Side-chain swaps in a minibinder against a DUF2513 protein

A lone tryptophan stood out among the acidic residues, histidines and methionines at this site on a DUF2513 domain-containing protein from Eubacteriales. All structures and binding outcomes here came from prediction, and none was measured.

Target sequence: MELNADCVRDVLISLEGCEFHEHMTLDMLVDKLPDYSEEQLWYTCLKLEEGGYLDLMTVQMLRMTMPAIKQINSITFAGHEFLNTVRENKNWKKAKDIAKAAGAFSIKALGDIAKEVAAAAIKAALQSPP

Starting 83-residue binder: SLEARKERRVERVKIVMAAEIAGYSDQIFDLLLQHDRDADAARGDEGRLAALERDKQRKQAALRAKRRATRARYERRIDRIRA

Folding the sequences together gives this model.
Amino acid sequence: MELNADCVRDVLISLEGCEFHEHMTLDMLVDKLPDYSEEQLWYTCLKLEEGGYLDLMTVQMLRMTMPAIKQINSITFAGHEFLNTVRENKNWKKAKDIAKAAGAFSIKALGDIAKEVAAAAIKAALQSPP
Amino acid sequence: SLEARKERRVERVKIVMAAEIAGYSDQIFDLLLQHDRDADAARGDEGRLAALERDKQRKQAALRAKRRATRARYERRIDRIRA
Repeated sequence: MELNADCVRDVLISLEGCEFHEHMTLDMLVDKLPDYSEEQLWYTCLKLEEGGYLDLMTVQMLRMTMPAIKQINSITFAGHEFLNTVRENKNWKKAKDIAKAAGAFSIKALGDIAKEVAAAAIKAALQSPP
Repeated sequence: SLEARKERRVERVKIVMAAEIAGYSDQIFDLLLQHDRDADAARGDEGRLAALERDKQRKQAALRAKRRATRARYERRIDRIRA
């Protein structure tokens, strides 16, 4: 299954909107993000955990190789840093375009590119005072 | 102050809401695990597997609807407290 960059950002935005005491689950993401299939959301969460952006509670399945997600414990510190770099729509669009042109199809590559795009935007703002 | 008392009431309602929502989420997850066990036992029986899938989806939809209704009820209570 191919990783969808917009799904990655949409998942993180949705989870950020949850309050501290809320019980975050994959099933809640299915309700909040109906434009993505459950399989896409499941895969995205597993890859975000692999990348160190989410902390998941998982249970091994009998019929499937991918684990069931019982709970999404938190967005990690790295996950929050990633979200902050991709939150701005202009920066996100640039990061996706650069990643596609470079053939970079991983969450890590998107994060590295988004960080460079954000840094360039800050540098430009400091050199163009109001 | 009045505003501080309102927000403490809201926080207590949110804690109760979260617990009830978590209860539905736990039931939905348990349904997933039970379906996994039943489907494993029905391996090779395509008619039984299809029936199990329809049953799971029906039960999930019902639990999701109850969870949405519960959240809406508590959110309306919070809105009334803040009004």

In the starting model, the binder's first helix reached the target's Glu19 to His23 loop, a strand patch around Val59 and Ile69, and the Met61 to Arg63 loop. Its second helix presented arginines to the target's Glu22, Asp27 and Asp31. Each trial made swaps in the running best, initially this design.

1. S25R+D36R changed two residues in the first helix. Ser25 had grazed target Thr25 and Met28, while Asp36 had rested against Met61 and Leu62 and hydrogen-bonded to the backbone of Leu62 and Arg63. Predicted binding deteriorated sharply, and the swaps were dropped. No reliable complex emerged. Arginine may have been too bulky at either position, or unsuited to replacing Asp36 beside the target's own arginine.

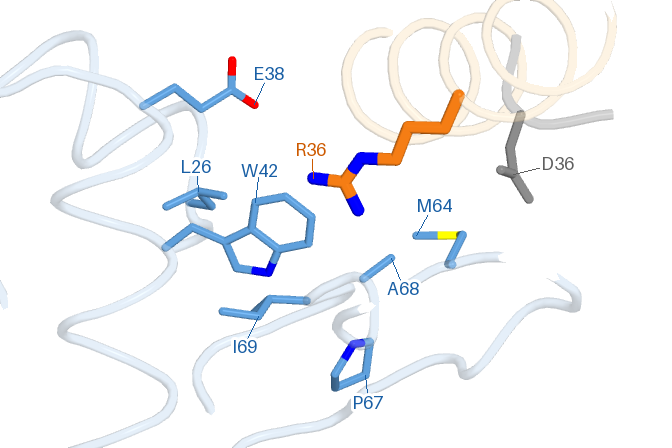
D36R with target residues including Trp42, Met64 and Ile69, showing the old side chain in gray, the new in orange and the target's residues in blue. Here and below, any dashes link polar atoms that lie close in one sampled model; the text counts only contacts that most of the models share.

2. I28R replaced a first-helix isoleucine that had leaned on target Asp27. The swap seemed to help predicted binding and was kept. Arg28 preserved that contact and added salt bridges to target Asp27 and Glu38, probably a better match for acidic surroundings than a hydrocarbon. Binder Ser25 also bonded to Asp27 and binder Asp26 paired with target Lys70, though binder Arg64 lost its bridge to Asp27.

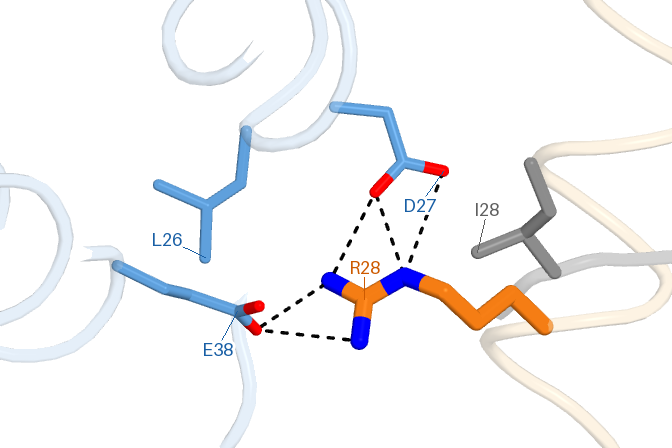
I28R with target Leu26, Asp27 and Glu38.

3. A18Y+D40H altered first-helix residues that had touched target His21 (Ala18) and target Leu62 and Arg63 (Asp40). According to the prediction, the pair made the binder better at holding the target, and both were carried forward. Tyr18 lay across target Glu19, His21 and Glu22 and hydrogen-bonded to Glu19, while His40 kept the aspartate's neighbours. The ring's wider coverage was a plausible reason, but neither swap was tested alone.

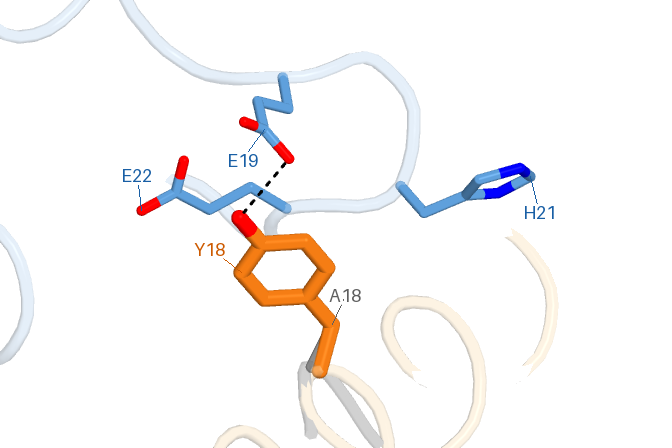
A18Y with target Glu19, His21 and Glu22.

4. A19R+R28I+A39Q replaced Ala19, which had no lasting contact, Arg28, which had bridged target Asp27 and Glu38, and Ala39, whose backbone had bonded to target Arg63. Predicted binding was much lower, so the running best stood. Arg19 found no partner, Ile28 lost both bridges, and Gln39 touched Arg63 without the hydrogen bond. Undoing trial 2 likely contributed, though the other swaps may have added to the drop.

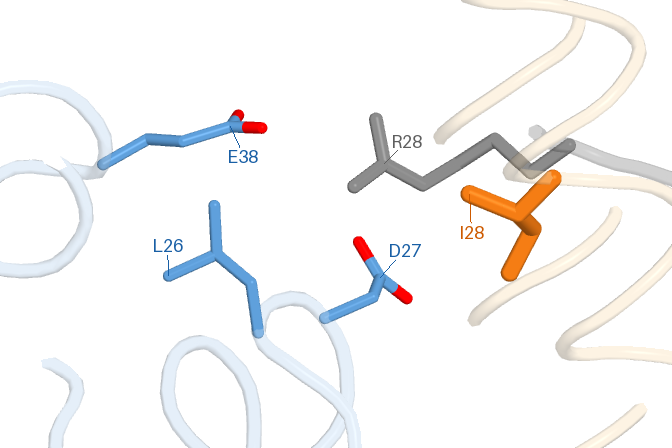
R28I with target Leu26, Asp27 and Glu38.

5. Y18G+H40N removed the tyrosine covering target Glu19, His21 and Glu22 and the histidine beside target Leu62 and Arg63. Binding-wise, the variant was predicted to be impaired and was set aside. Asn40 kept its neighbours, but Gly18 only brushed the target's histidines, and binder Glu11 and Ile15 lost their contacts with His21. This suggested that the ring supported the surrounding interface. Glycine also tends to destabilize helices.

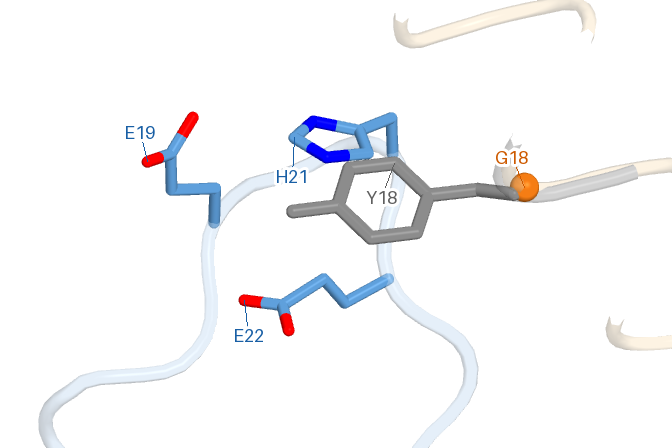
Y18G with target Glu19, His21 and Glu22.

6. F29W enlarged the first-helix ring that had nestled against target Val59, Ala68, Ile69 and Lys70. This binder was a weaker predicted hit than the running best and was not kept. Trp29 retained those neighbours and added Met61, but binder Leu33 moved from Val59 to Met61, and the hydrogen bonds from binder Ser25 and Ala39 disappeared. The larger ring may have nudged the helix out of position.

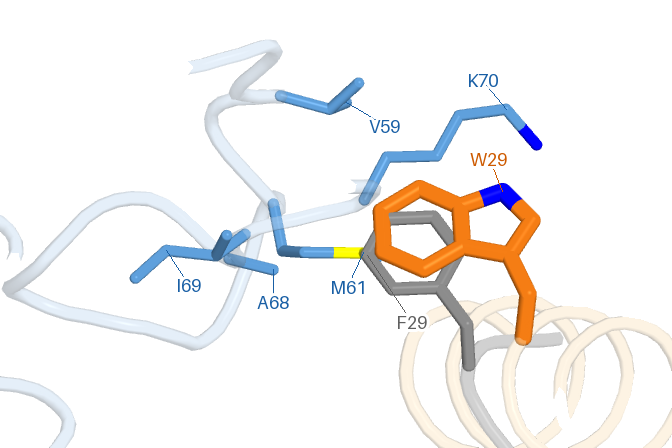
F29W with target Val59, Met61, Ala68, Ile69 and Lys70.

7. Y18K+R28N+L32V replaced the tyrosine on the target's Glu19 loop, the arginine bridging target Asp27 and Glu38, and a leucine that had skimmed target Met61. Modelled binding fell steeply versus the running best, which stayed. Lys18 formed salt bridges with Glu19 and Glu22, but it and binder Glu11 and Ile15 no longer held His21. Asn28 had no bridges and Val32 remained marginal. The new charge pairs apparently could not offset the combined losses.

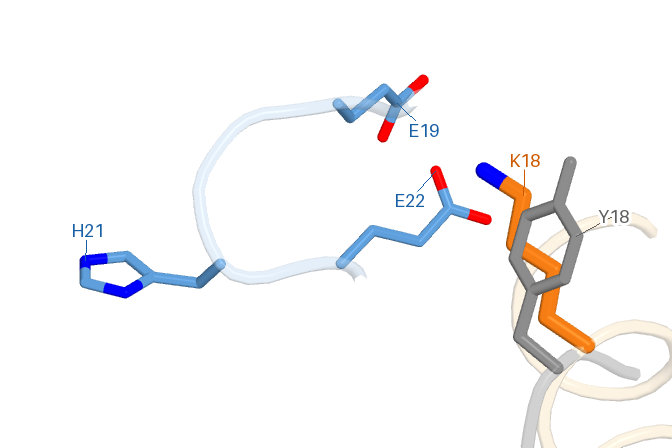
Y18K with target Glu19, His21 and Glu22.

8. Y18R+R68N+R71N changed the same tyrosine and two second-helix arginines, which had paired with target Asp31 and Glu22 respectively. The combination seemed to hurt predicted binding badly and was discarded. The binder had no dependable placement, so there were no new contacts to interpret. Losing the ring and both charge pairs together may have left too little anchorage.

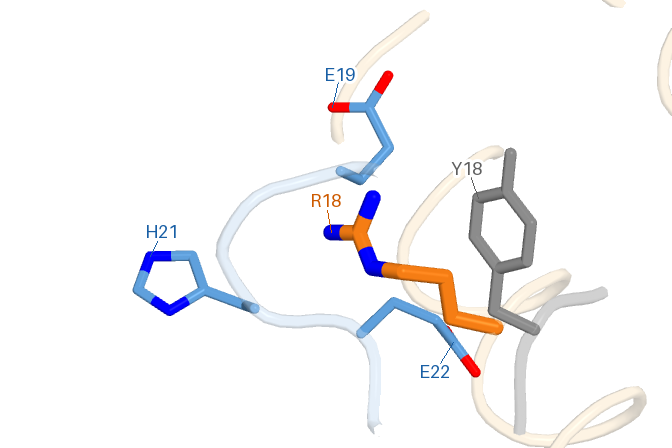
Y18R with target Glu19, His21 and Glu22.

9. Y18Q+D36N+R43T replaced the tyrosine again, the aspartate bonded to the backbone of target Leu62 and Arg63, and a loop arginine at the fringe of Arg63. The prediction made this binder far worse at holding the target, and it was dropped. Gln18 touched target His21 and Glu22 and bonded to the His23 backbone, but lost Glu19. Asn36 kept only the backbone bond to Leu62, and Thr43 made no lasting contact. Weakening the grip on both target loops was a likely cause.

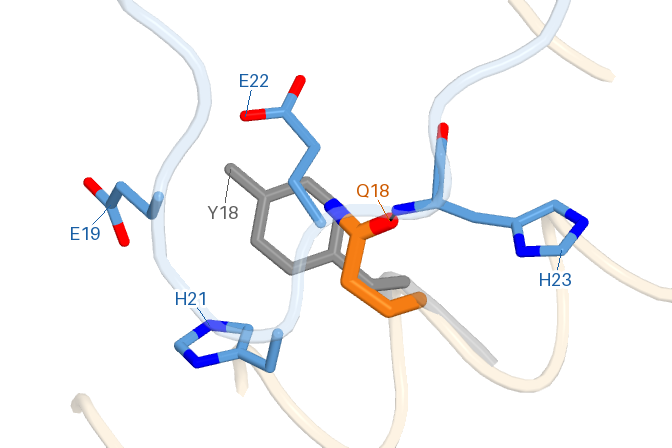
Y18Q with target Glu19, His21, Glu22 and His23.

10. F29Y added a hydroxyl to the ring seated against target Val59, Ala68, Ile69 and Lys70. Computed binding was lower, so phenylalanine stayed. Tyr29 and binder Leu33 both lost Val59, and binder Ala39 left target Arg63, despite new contacts with target Trp42 and Met64 elsewhere. Together with trial 6, this suggested a snug, largely nonpolar seat with little tolerance for additions to the ring.

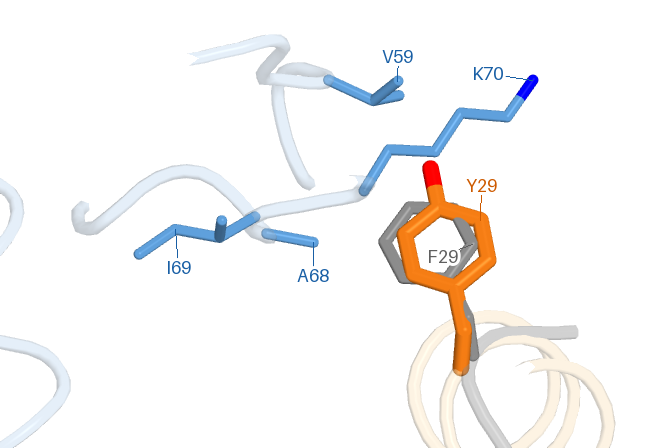
F29Y with target Val59, Ala68, Ile69 and Lys70.

11. E11Y+R68Y replaced a first-helix glutamate hydrogen-bonded to target His21 and the arginine paired with target Asp31. The variant's predicted binding was impaired, and neither swap was kept. Each tyrosine touched and hydrogen-bonded to the old partner. Trading a salt bridge for a neutral bond at Asp31 may have mattered, but the contacts did not clearly explain the decline.

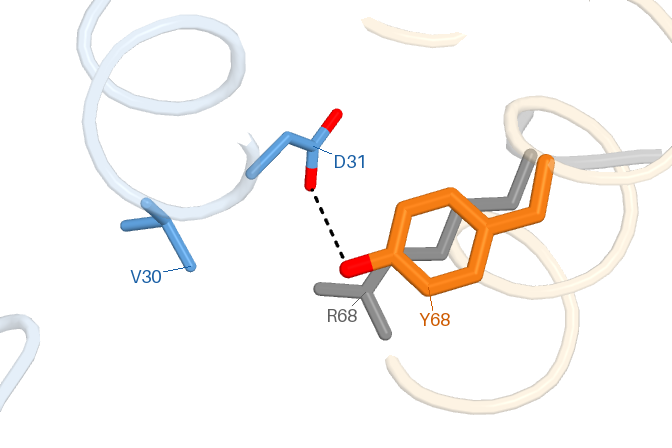
R68Y with target Val30 and Asp31.

12. R67N+R68T shortened adjacent second-helix arginines. Both had bridged target Asp31, and Arg67 had also held Asp27. The result was a weaker predicted hit, leaving the running best in place. Asn67 scarcely reached Asp31, Thr68 had no stable partner, and binder Arg71 lost target Glu22. Short neutral side chains probably lacked both the reach and the charge for this acidic face.

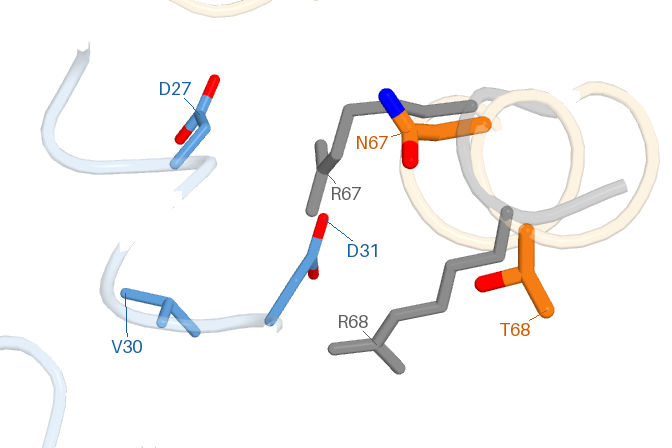
R67N+R68T with target Asp27, Val30 and Asp31.

13. R71Q neutralized the second-helix residue paired with target Glu22. Predicted binding deteriorated, and arginine was retained. Gln71 made no persistent contact, and binder Arg64 replaced Arg67 as a bridging partner of target Asp27. As a single swap, this was fairly direct evidence that the Glu22 pairing contributed.

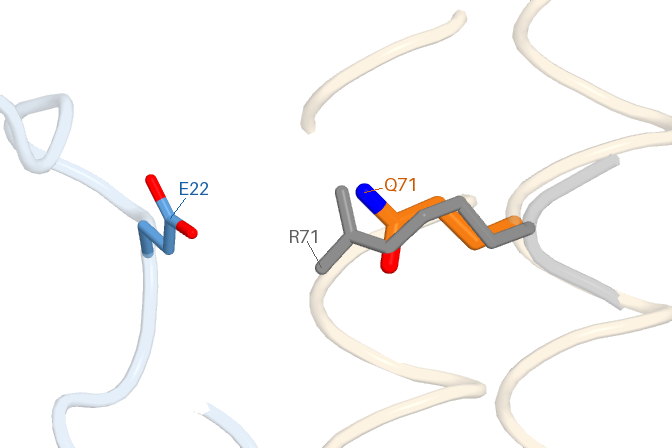
R71Q with target Glu22.

14. H35L+K56Y+Q60R changed one first-helix and two second-helix residues, none of which had been in regular contact with the target. The set seemed to help predicted binding and became the running best. Arg60 bridged target Glu38 and Glu39, Tyr56 grazed Glu38, and Leu35 stayed clear. Binder Leu32 gained target Trp42 and Asp36 bonded to the target's Met64 backbone, while binder Arg68 lost Asp31 and binder Ala39 and His40 loosened from Arg63. The new bridges were an appealing explanation, though Q60R was never isolated.

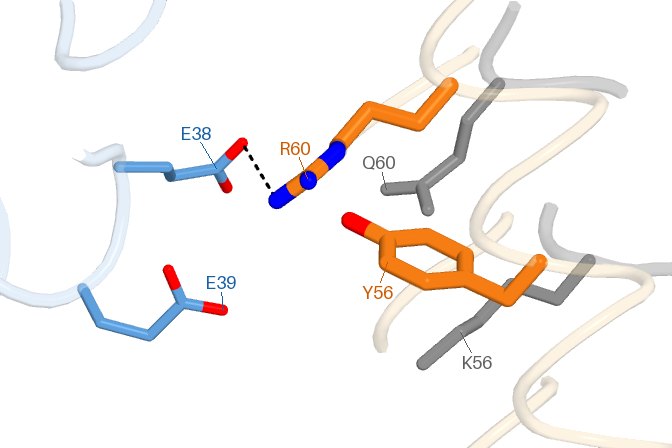
Q60R+K56Y with target Glu38 and Glu39.

15. F29Y+A39V+R71M replaced the phenylalanine on the target's strand patch, an alanine just brushing target Arg63, and the arginine paired with target Glu22. The binder was predicted to be much worse at holding the target, and the swaps were dropped. Val39 settled against Arg63, but Tyr29 again lost Val59, Met71 gave up Glu22, and binder Arg60 lost its Glu39 bridge. The penalties seen in trials 10 and 13 may have compounded.

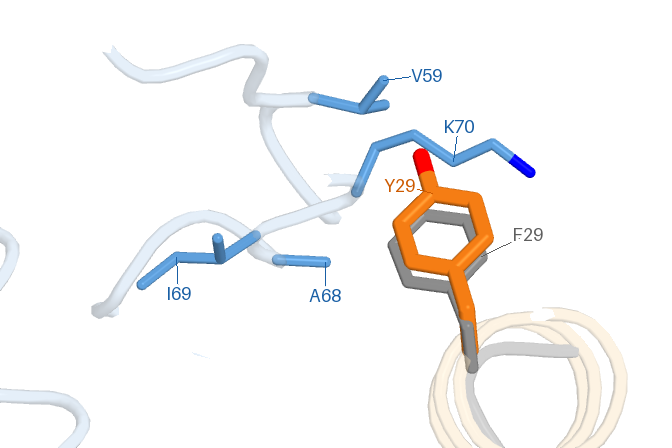
F29Y with target Val59, Ala68, Ile69 and Lys70.

16. E11F+R28I replaced the glutamate bonded to target His21 and the arginine bridging target Asp27 and Glu38. Predicted binding was lower, and the running best remained. Both new residues kept a surface contact but lost the polar bonds. Binder Arg60 and Arg64 took up Asp27, while the Ser25 and Asp26 interactions gained in trial 2 vanished. Other arginines apparently could not make up for these losses.

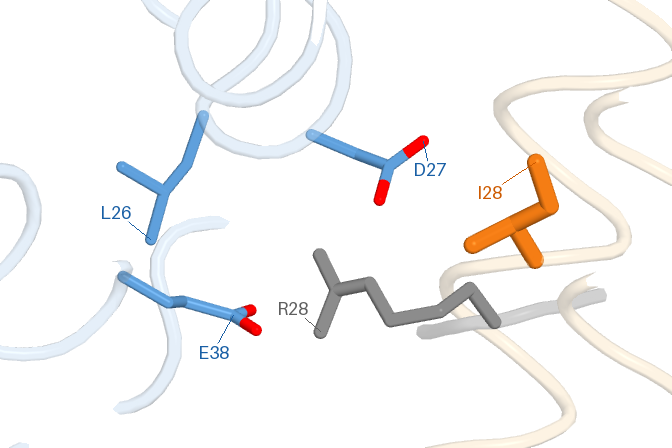
R28I with target Leu26, Asp27 and Glu38.

The overall best came from trial 14 and carried A18Y+I28R+H35L+D40H+K56Y+Q60R. Its predicted binding was far better than that of the start, and its interface was modelled with confidence.

Final sequence: SLEARKERRVERVKIVMYAEIAGYSDQRFDLLLQLDRDAHAARGDEGRLAALERDYQRKRAALRAKRRATRARYERRIDRIRA

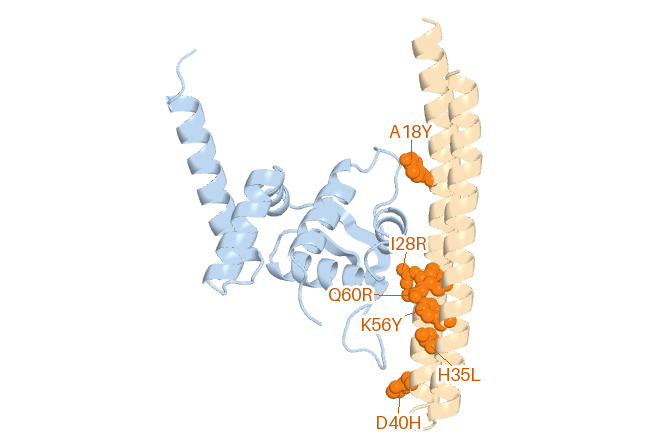
The whole final complex, with the target in pale blue, the binder in pale orange and side chains that differ from the start as orange spheres.

The predictions favored long, positive side chains facing the target's acids. Binder Arg28 at Asp27 and Glu38, and Arg71 at Glu22, had single-swap support. Arg60 at Glu38 and Glu39, and Arg67 at Asp27 and Asp31, fitted the same pattern with less direct evidence. Positive charge was not enough everywhere, since variants with lysine or arginine at binder position 18 fared poorly. Tyrosine was favored there, covering target Glu19, His21 and Glu22, although it was only tested alongside other swaps.

The target's strand patch favored phenylalanine at binder position 29, with Leu32 and Leu33 providing nearby nonpolar contacts. The best design also kept Asp36 against the target's Leu62 to Met64 backbone and Glu11 at target His21. On these predictions, the changes to avoid were enlarging or hydroxylating Phe29, neutralizing the bridging arginines and, more tentatively, replacing Tyr18 or Asp36.